# Side-chain replacements in a minibinder against a Paenibacillus thioredoxin family protein

The target was a thioredoxin family protein from Paenibacillus, possibly a single domain of it.

Target sequence: MITLSAAECRQLLWDDRGKHPNELWDALYVHSPFCGTCQLAERMLTIVEQTCPQVTIASVHIQFVPALVHTFQIESVPCLLIWERENADASKEPSKIYAFHSVSYLYEQLRGGEADG

Starting minibinder, 93 residues: SRREIEYYFRLFARDVDRFMRELEEAGLDEDEALELLFEASKKFLRELVRNVREESENPEEDIKLFLDLMAEFFAKKGLDEIFDRLYREVILN

This is the structural model for those sequences.
Amino acid sequence: MITLSAAECRQLLWDDRGKHPNELWDALYVHSPFCGTCQLAERMLTIVEQTCPQVTIASVHIQFVPALVHTFQIESVPCLLIWERENADASKEPSKIYAFHSVSYLYEQLRGGEADG
Amino acid sequence: SRREIEYYFRLFARDVDRFMRELEEAGLDEDEALELLFEASKKFLRELVRNVREESENPEEDIKLFLDLMAEFFAKKGLDEIFDRLYREVILN
């Protein structure tokens, strides 16, 4: 997973409104180093990326982009934001995942975000 | 800027205080909790340095300000050794 700086995250989500961010990543993993469960969640997402090379996940430290909390109504970390590929507009509301049940579960969520069928 | 650094420091301090309470409630002994605190603080400080260098007009001044606040914070907690380790591994390396 590639970690976005605050400037990179703001540019991709808010400043480049005429460009689609999903050529860079399909999902944004939002986390904190002070989050006890985030290490396991990161390991699961890394496995999904390794198993499914067409899926690209970026990550960001929530502390440096507080606008994420407000814009997407993030309730807790870890949180995975998923945009559907058929939506060319990154400003569309993503799906939010808070429960990192298993690698299989996460793969199904990311595949469903790409296409229904 | 000074205002931005003070903001990041307030978040850091609040997150550390919450993190330590959660680790104590989970039953970790002090040594385990302090090592987890060190690792989490290291990740935060590395990312803080990266973001400040990308966005600040005076990045080294801003980093020094954050380090001064951080040193005082750990000193008040009796955790000077944690700060010394962070400085050596993130700033000097």
């Amino acid at each position: 997973m590639i970690t976005l700086s605050a400037a990179e995250c703001r540019q991709l989500l808010w400043d480049d409104r005429g460009k689609h961010p999903n050529e860079l990543w399909d999902a944004l993993y939002v986390h904190s180093p002070f989050c006890g469960t985030c290490q396991l969640a990161e390991r699961m997402l890394t496995i999904v990326e390794q198993t499914c090379p067409q899926v690209t996940i970026a990550s960001v430290h929530i502390q440096f982009v507080p606008a994420l909390v407000h814009t997407f109504q993030i309730e807790s970390v870890p949180c995975l934001l998923i945009w559907e590929r058929e939506n060319a507009d990154a400003s569309k509301e993503p799906s939010k995942i808070y429960a990192f049940h298993s690698v299989s579960y996460l793969y199904e969520q990311l595949r469903g975000g790409e296409a229904d069928g | 800027s000074r205002r931005e650094i003070e903001y990041y420091f307030r978040l850091f301090a609040r997150d550390v205080d919450r993190f330590m309470r959660e680790l104590e409630e989970a039953g970790l002994d002090e040594d385990e909790a302090l090592e987890l605190l060190f690792e989490a603080s290291k990740k935060f400080l590395r990312e803080l340095v990266r973001n400040v260098r990308e966005e600040s007009e005076n990045p080294e001044e801003d980093i020094k300000l954050f380090l001064d606040l951080m040193a005082e914070f750990f000193a008040k907690k009796g955790l000077d050794e944690i700060f010394d380790r962070l400085y050596r591994e993130v700033i000097l390396n």

The target site comprised a loop bearing Pro33 and Phe34, a patch formed by His61, Gln63 and Phe64, and the N-terminal stretch from Thr3 to Arg10. The binder faced it with helices 1 and 2. All structures and effects described here came from prediction and may not reflect real binding. Each variant was made from, and compared with, the best design so far, termed the baseline.

## The Phe34 loop and binder helix 1

A40W, in helix 2, made the binder far less likely to bind, by the model. Ala40 had rested against the target's Pro33 and Phe34, whereas the tryptophan variant could not be placed reliably. The indole was probably too large for the existing fit.

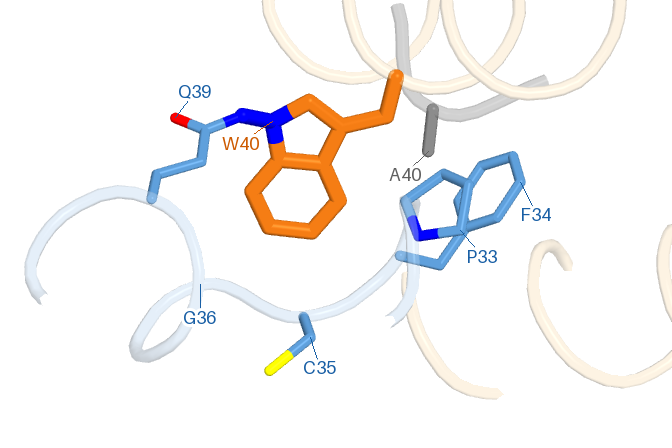
A40W beside target Pro33, Phe34 and Gly36, with the old side chain gray, the new one orange and target residues blue. Here and below, any dashes link polar atoms that lie close in one sampled model; the text follows the consensus of the predictions, so the two can differ.

With D15N, in helix 1, predicted affinity decreased. Both aspartate and asparagine lay against the target's Phe34, so packing did not explain the loss. The two are similar in size, which suggests that the charge or hydrogen-bonding pattern of the carboxylate mattered.

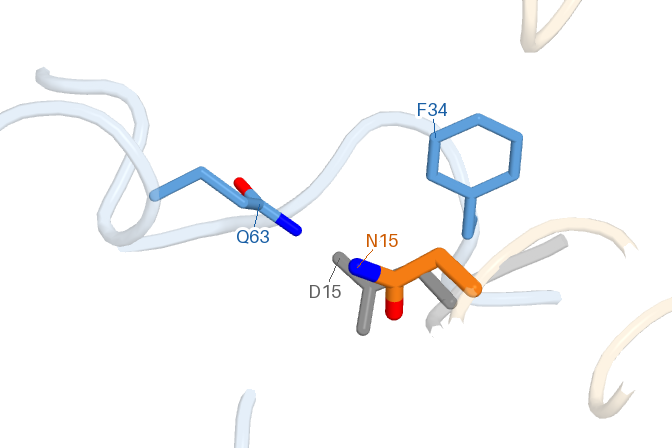
D15N with target Phe34 and Gln63.

F19Y improved predicted binding and was carried into the baseline. Tyrosine kept this helix 1 position's aromatic contact with target Phe34. Its hydroxyl may suit a partly exposed interface edge, although no new hydrogen bond to the target appeared.

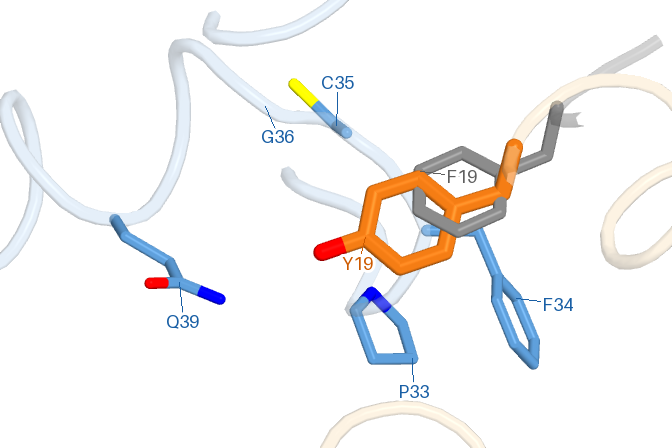
F19Y beside the target loop from Pro33 to Gly36.

E25A left predicted binding essentially unchanged and was not retained. Neither side chain at this helix 1 position made lasting contact with the target, consistent with the neutral result.

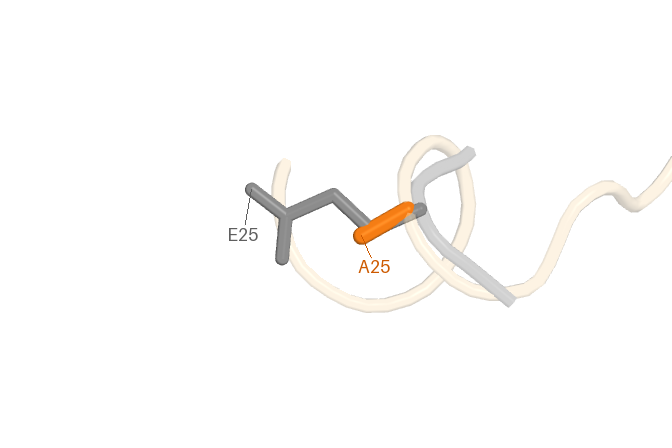
E25A, with no target residue near enough to be drawn.

## Helix 2 and its neighbors, from the loop to the target's N-terminus

K43E increased predicted affinity and joined the baseline. Lys43 had leaned on the target's Pro33. Glutamate preserved that contact and also reached target His61, packing against it and forming a hydrogen bond. A carboxylate can accept a hydrogen bond from an imidazole, a plausible source of the gain.

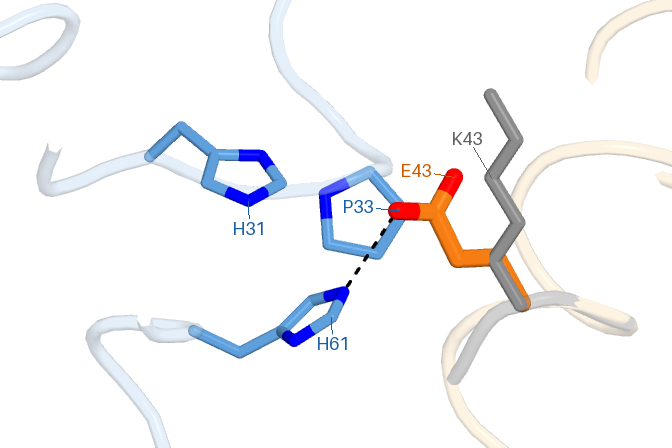
K43E with target His31, Pro33 and His61.

Together, R50E and E54L were predicted to destabilize the complex severely. The binder's Arg50 had hydrogen-bonded to the backbone of target Thr3, lain against Ser5 and formed a salt bridge with Glu8. Its Glu54 had hydrogen-bonded to Ser5, though close to the like-charged Glu8. Neither new residue engaged the target, and binder Asn51 lost its contact with target Phe64. Disruption of this polar network probably caused the decline, but the replacements could not be judged separately.

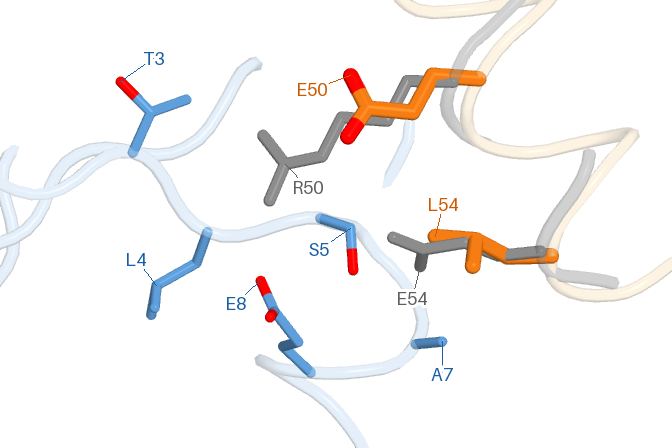
R50E and E54L with target Thr3, Ser5 and Glu8.

A40L sharply reduced predicted binding. Leucine still touched the target's Pro33 and Phe34, but the binder's Glu43 now sat near the target's Glu42, a repulsive pairing. The extra bulk may have shifted the helix, in keeping with the tryptophan result.

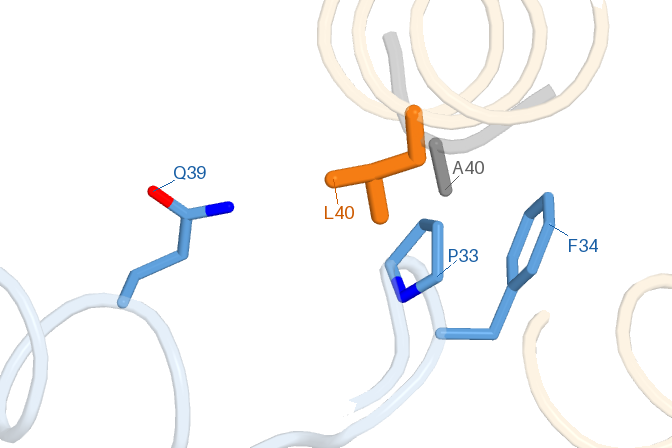
A40L with target Pro33, Phe34 and Gln39.

Predicted affinity stayed about the same with V16T, in helix 1, and valine was kept. Val16 had packed against target Phe34, while the similarly shaped but more polar threonine only grazed it. This contact apparently contributed little.

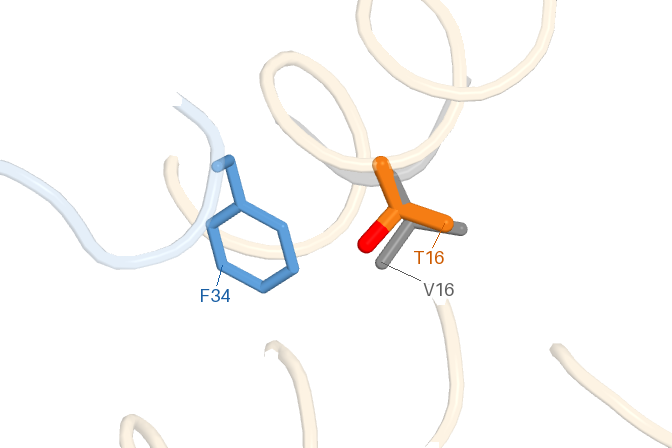
V16T with target Phe34.

By the model, N51K was much less likely to bind. Asn51 had hydrogen-bonded to the backbone of target Ala6 and rested on Phe64. Lysine did neither and brought a positive charge near target Arg10. Binder Arg50 also lost its bonds to target Thr3 and Glu8, and binder Glu54 its bond to target Ser5. A short, neutral amide seemed to help hold this region in place.

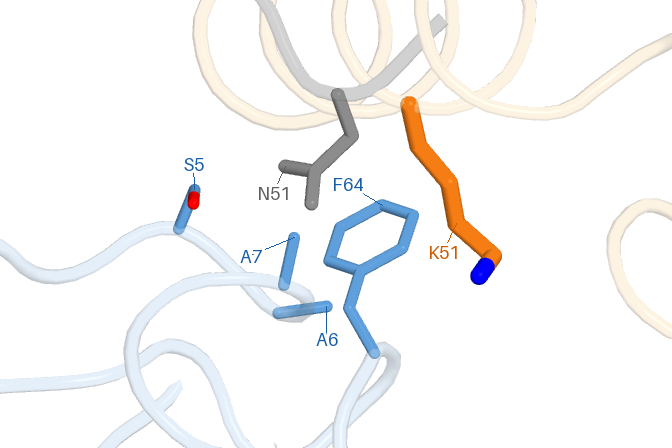
N51K with target Ser5, Ala6, Ala7 and Phe64.

The pair Y8P and R50Q caused a large decrease in predicted affinity. Proline, which tends to disrupt helices, gave up the contact between Tyr8 in helix 1 and target Phe64. Glutamine, shorter than arginine and uncharged, kept none of Arg50's target contacts, and binder Asn51 lost its hydrogen bond to target Ala6. Either replacement could have been responsible.

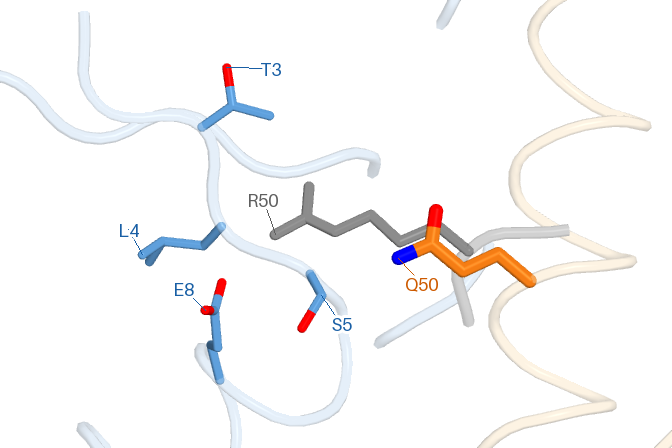
R50Q with target Thr3, Ser5 and Glu8.

## Around His61, Gln63 and Phe64 of the target

F44R was predicted to destabilize the complex greatly. Phe44, in helix 2, had spanned the target's Phe34, Gln63 and Phe64, and with arginine no dependable binding arrangement emerged. A flexible, charged group was presumably a poor substitute for a ring between aromatic partners.

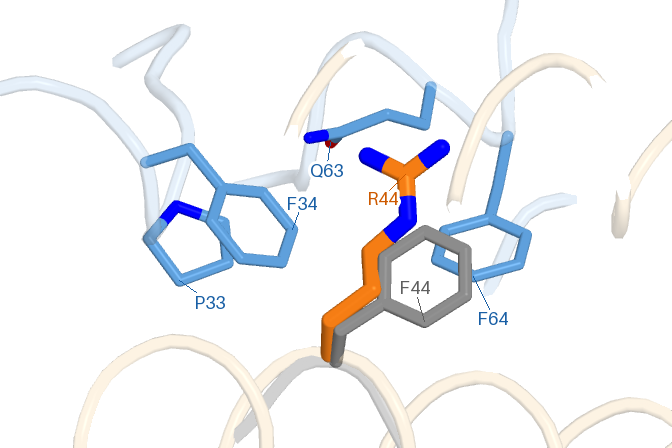
F44R overlaid on the baseline pose, with target Phe34, Gln63 and Phe64.

L11V combined with E47M improved predicted binding, and both entered the baseline. Valine in helix 1 touched target Gln63, as leucine had, and methionine in helix 2 lay against target His61 and Phe64, as glutamate had. A nonpolar chain may suit those rings better than a carboxylate, but the partners were unchanged and neither replacement was tested alone.

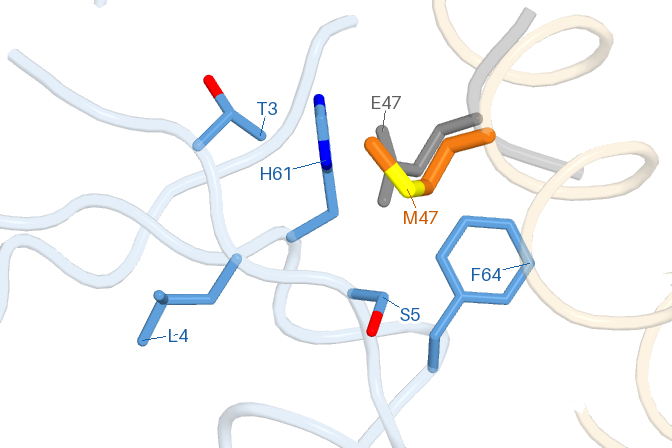
E47M with target Thr3, His61 and Phe64.

Predicted binding fell steeply when V11N was paired with S41R. Val11 had contacted target Gln63, and Ser41 in helix 2 had just brushed target Phe34. The variant's position on the target was uncertain, so a loss of nonpolar packing could not be distinguished from the cost of a charge beside an aromatic ring.

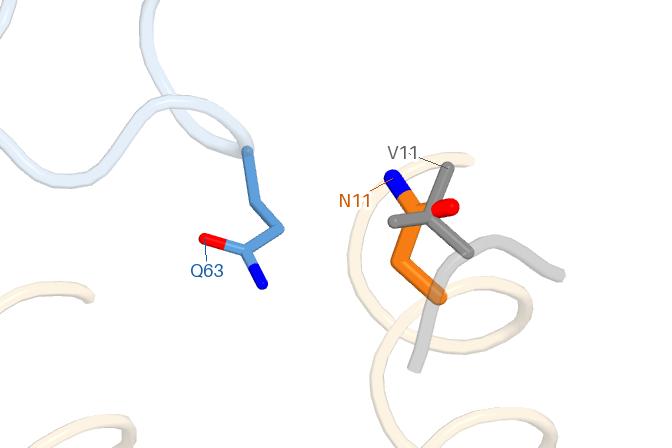
V11N with target Gln63.

## Packing against the loop and the adjoining patch

R18W with A40W greatly lowered predicted affinity. Arg18, in helix 1, had hydrogen-bonded to the backbone of target Phe34, whereas Trp18 made no lasting contact. Binder Asp15 also lost a hydrogen bond that it made to target Gln63 in the baseline. Trp40 reached beyond the target's Pro33 and Phe34 to Gly36 and Gln39, so wider contact did not mean a better design. A40W alone had already fared poorly, leaving the share of R18W unclear.

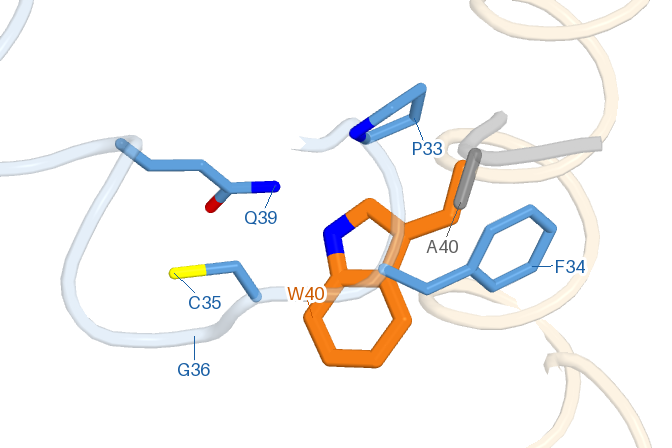
A40W with target Pro33, Phe34, Gly36 and Gln39.

A variant carrying E43L and F44L was far less likely to bind, according to the model. Leu43 stayed against target Pro33 but lost both the packing and the hydrogen bond with His61. Leu44 retained the target's Phe34, Gln63 and Phe64 as partners, though it may have filled the space less well than a flat ring. Both changes could have contributed.

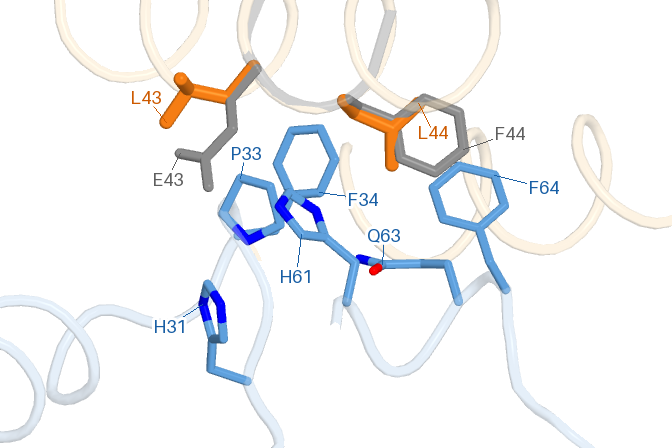
E43L and F44L with target Pro33, Phe34, His61, Gln63 and Phe64.

R18K and A40I together reduced predicted binding by a large margin. Lysine preserved the charge of Arg18 but not its bond to the target's Phe34 backbone, and the bond from binder Asp15 to target Gln63 again disappeared. Isoleucine kept alanine's contacts with target Pro33 and Phe34. The result fitted a preference for a small residue at binder position 40, without isolating it.

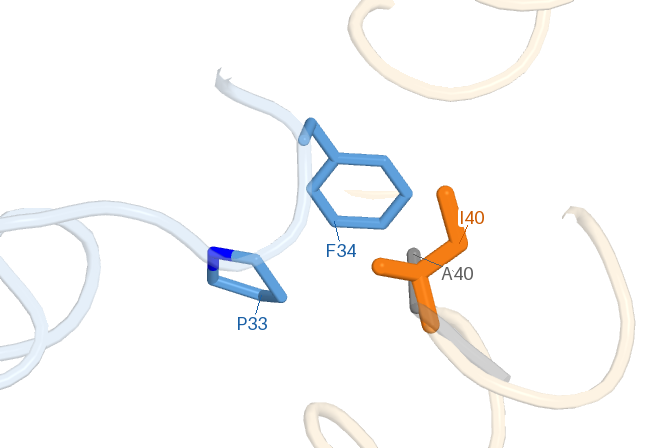
A40I with target Pro33 and Phe34.

S41M had no appreciable effect on predicted affinity and was not adopted. Methionine packed against target Phe34, which serine had scarcely reached. The binder's Leu37 also gained contact with that residue, and its Tyr19 with target Cys35. The contacts did not explain why this added packing brought no benefit.

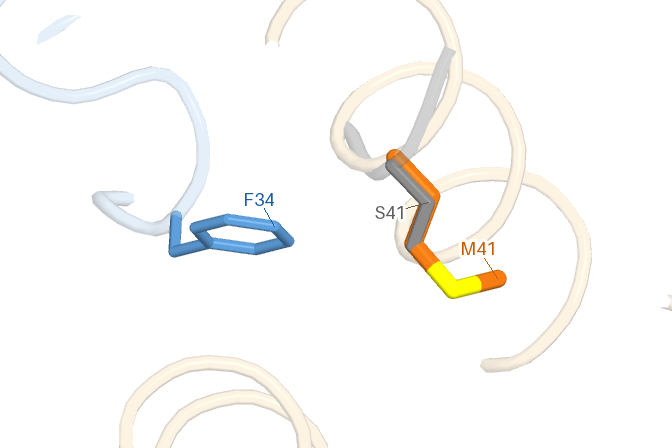
S41M with target Phe34.

M47L was predicted to destabilize the complex substantially. Leucine kept methionine's contacts with target His61 and Phe64 and added Thr3, so no lost partner accounted for the result. Its branched shape may have fitted less well than the unbranched chains of methionine and glutamate.

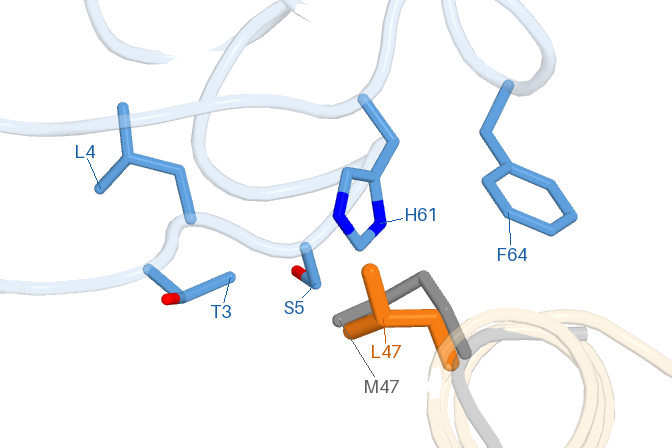
M47L with target Thr3, His61 and Phe64.

## The resulting interface

The best design carried L11V, F19Y, K43E and E47M. By the model, it was far more likely to bind than the starting design, and its interface was predicted with confidence.

Final sequence: SRREIEYYFRVFARDVDRYMRELEEAGLDEDEALELLFEASKEFLRMLVRNVREESENPEEDIKLFLDLMAEFFAKKGLDEIFDRLYREVILN

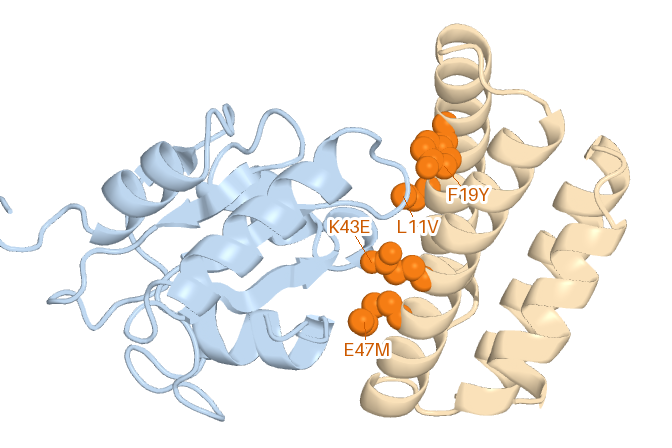
The whole final complex, with the target pale blue, the binder pale orange and side chains that differ from the start as orange spheres.

The predictions favored a nonpolar center around the target's Phe34 and Phe64. On the binder, this meant phenylalanine spanning them at position 44, small alanine against the loop at 40, tyrosine at 19, and methionine at 47 alongside valine at 11. Tyr8, Phe12 and Leu48 completed the packing, though none was tested alone.

Around this center, the predictions favored matched polar groups: binder Glu43 for target His61, Asp15 for Gln63, and Asn51 for the Ala6 backbone. Binder Arg18, bonded to the target's Phe34 backbone, and Arg50 and Glu54, bonded to its N-terminal stretch, also appeared worth keeping, although they were changed only in paired replacements.

Binder positions 16, 25 and 41 tolerated the single replacements tried. The predictions argued against bulk at 40, positive charge at 44 or 51, leucine at 47 and asparagine at 15.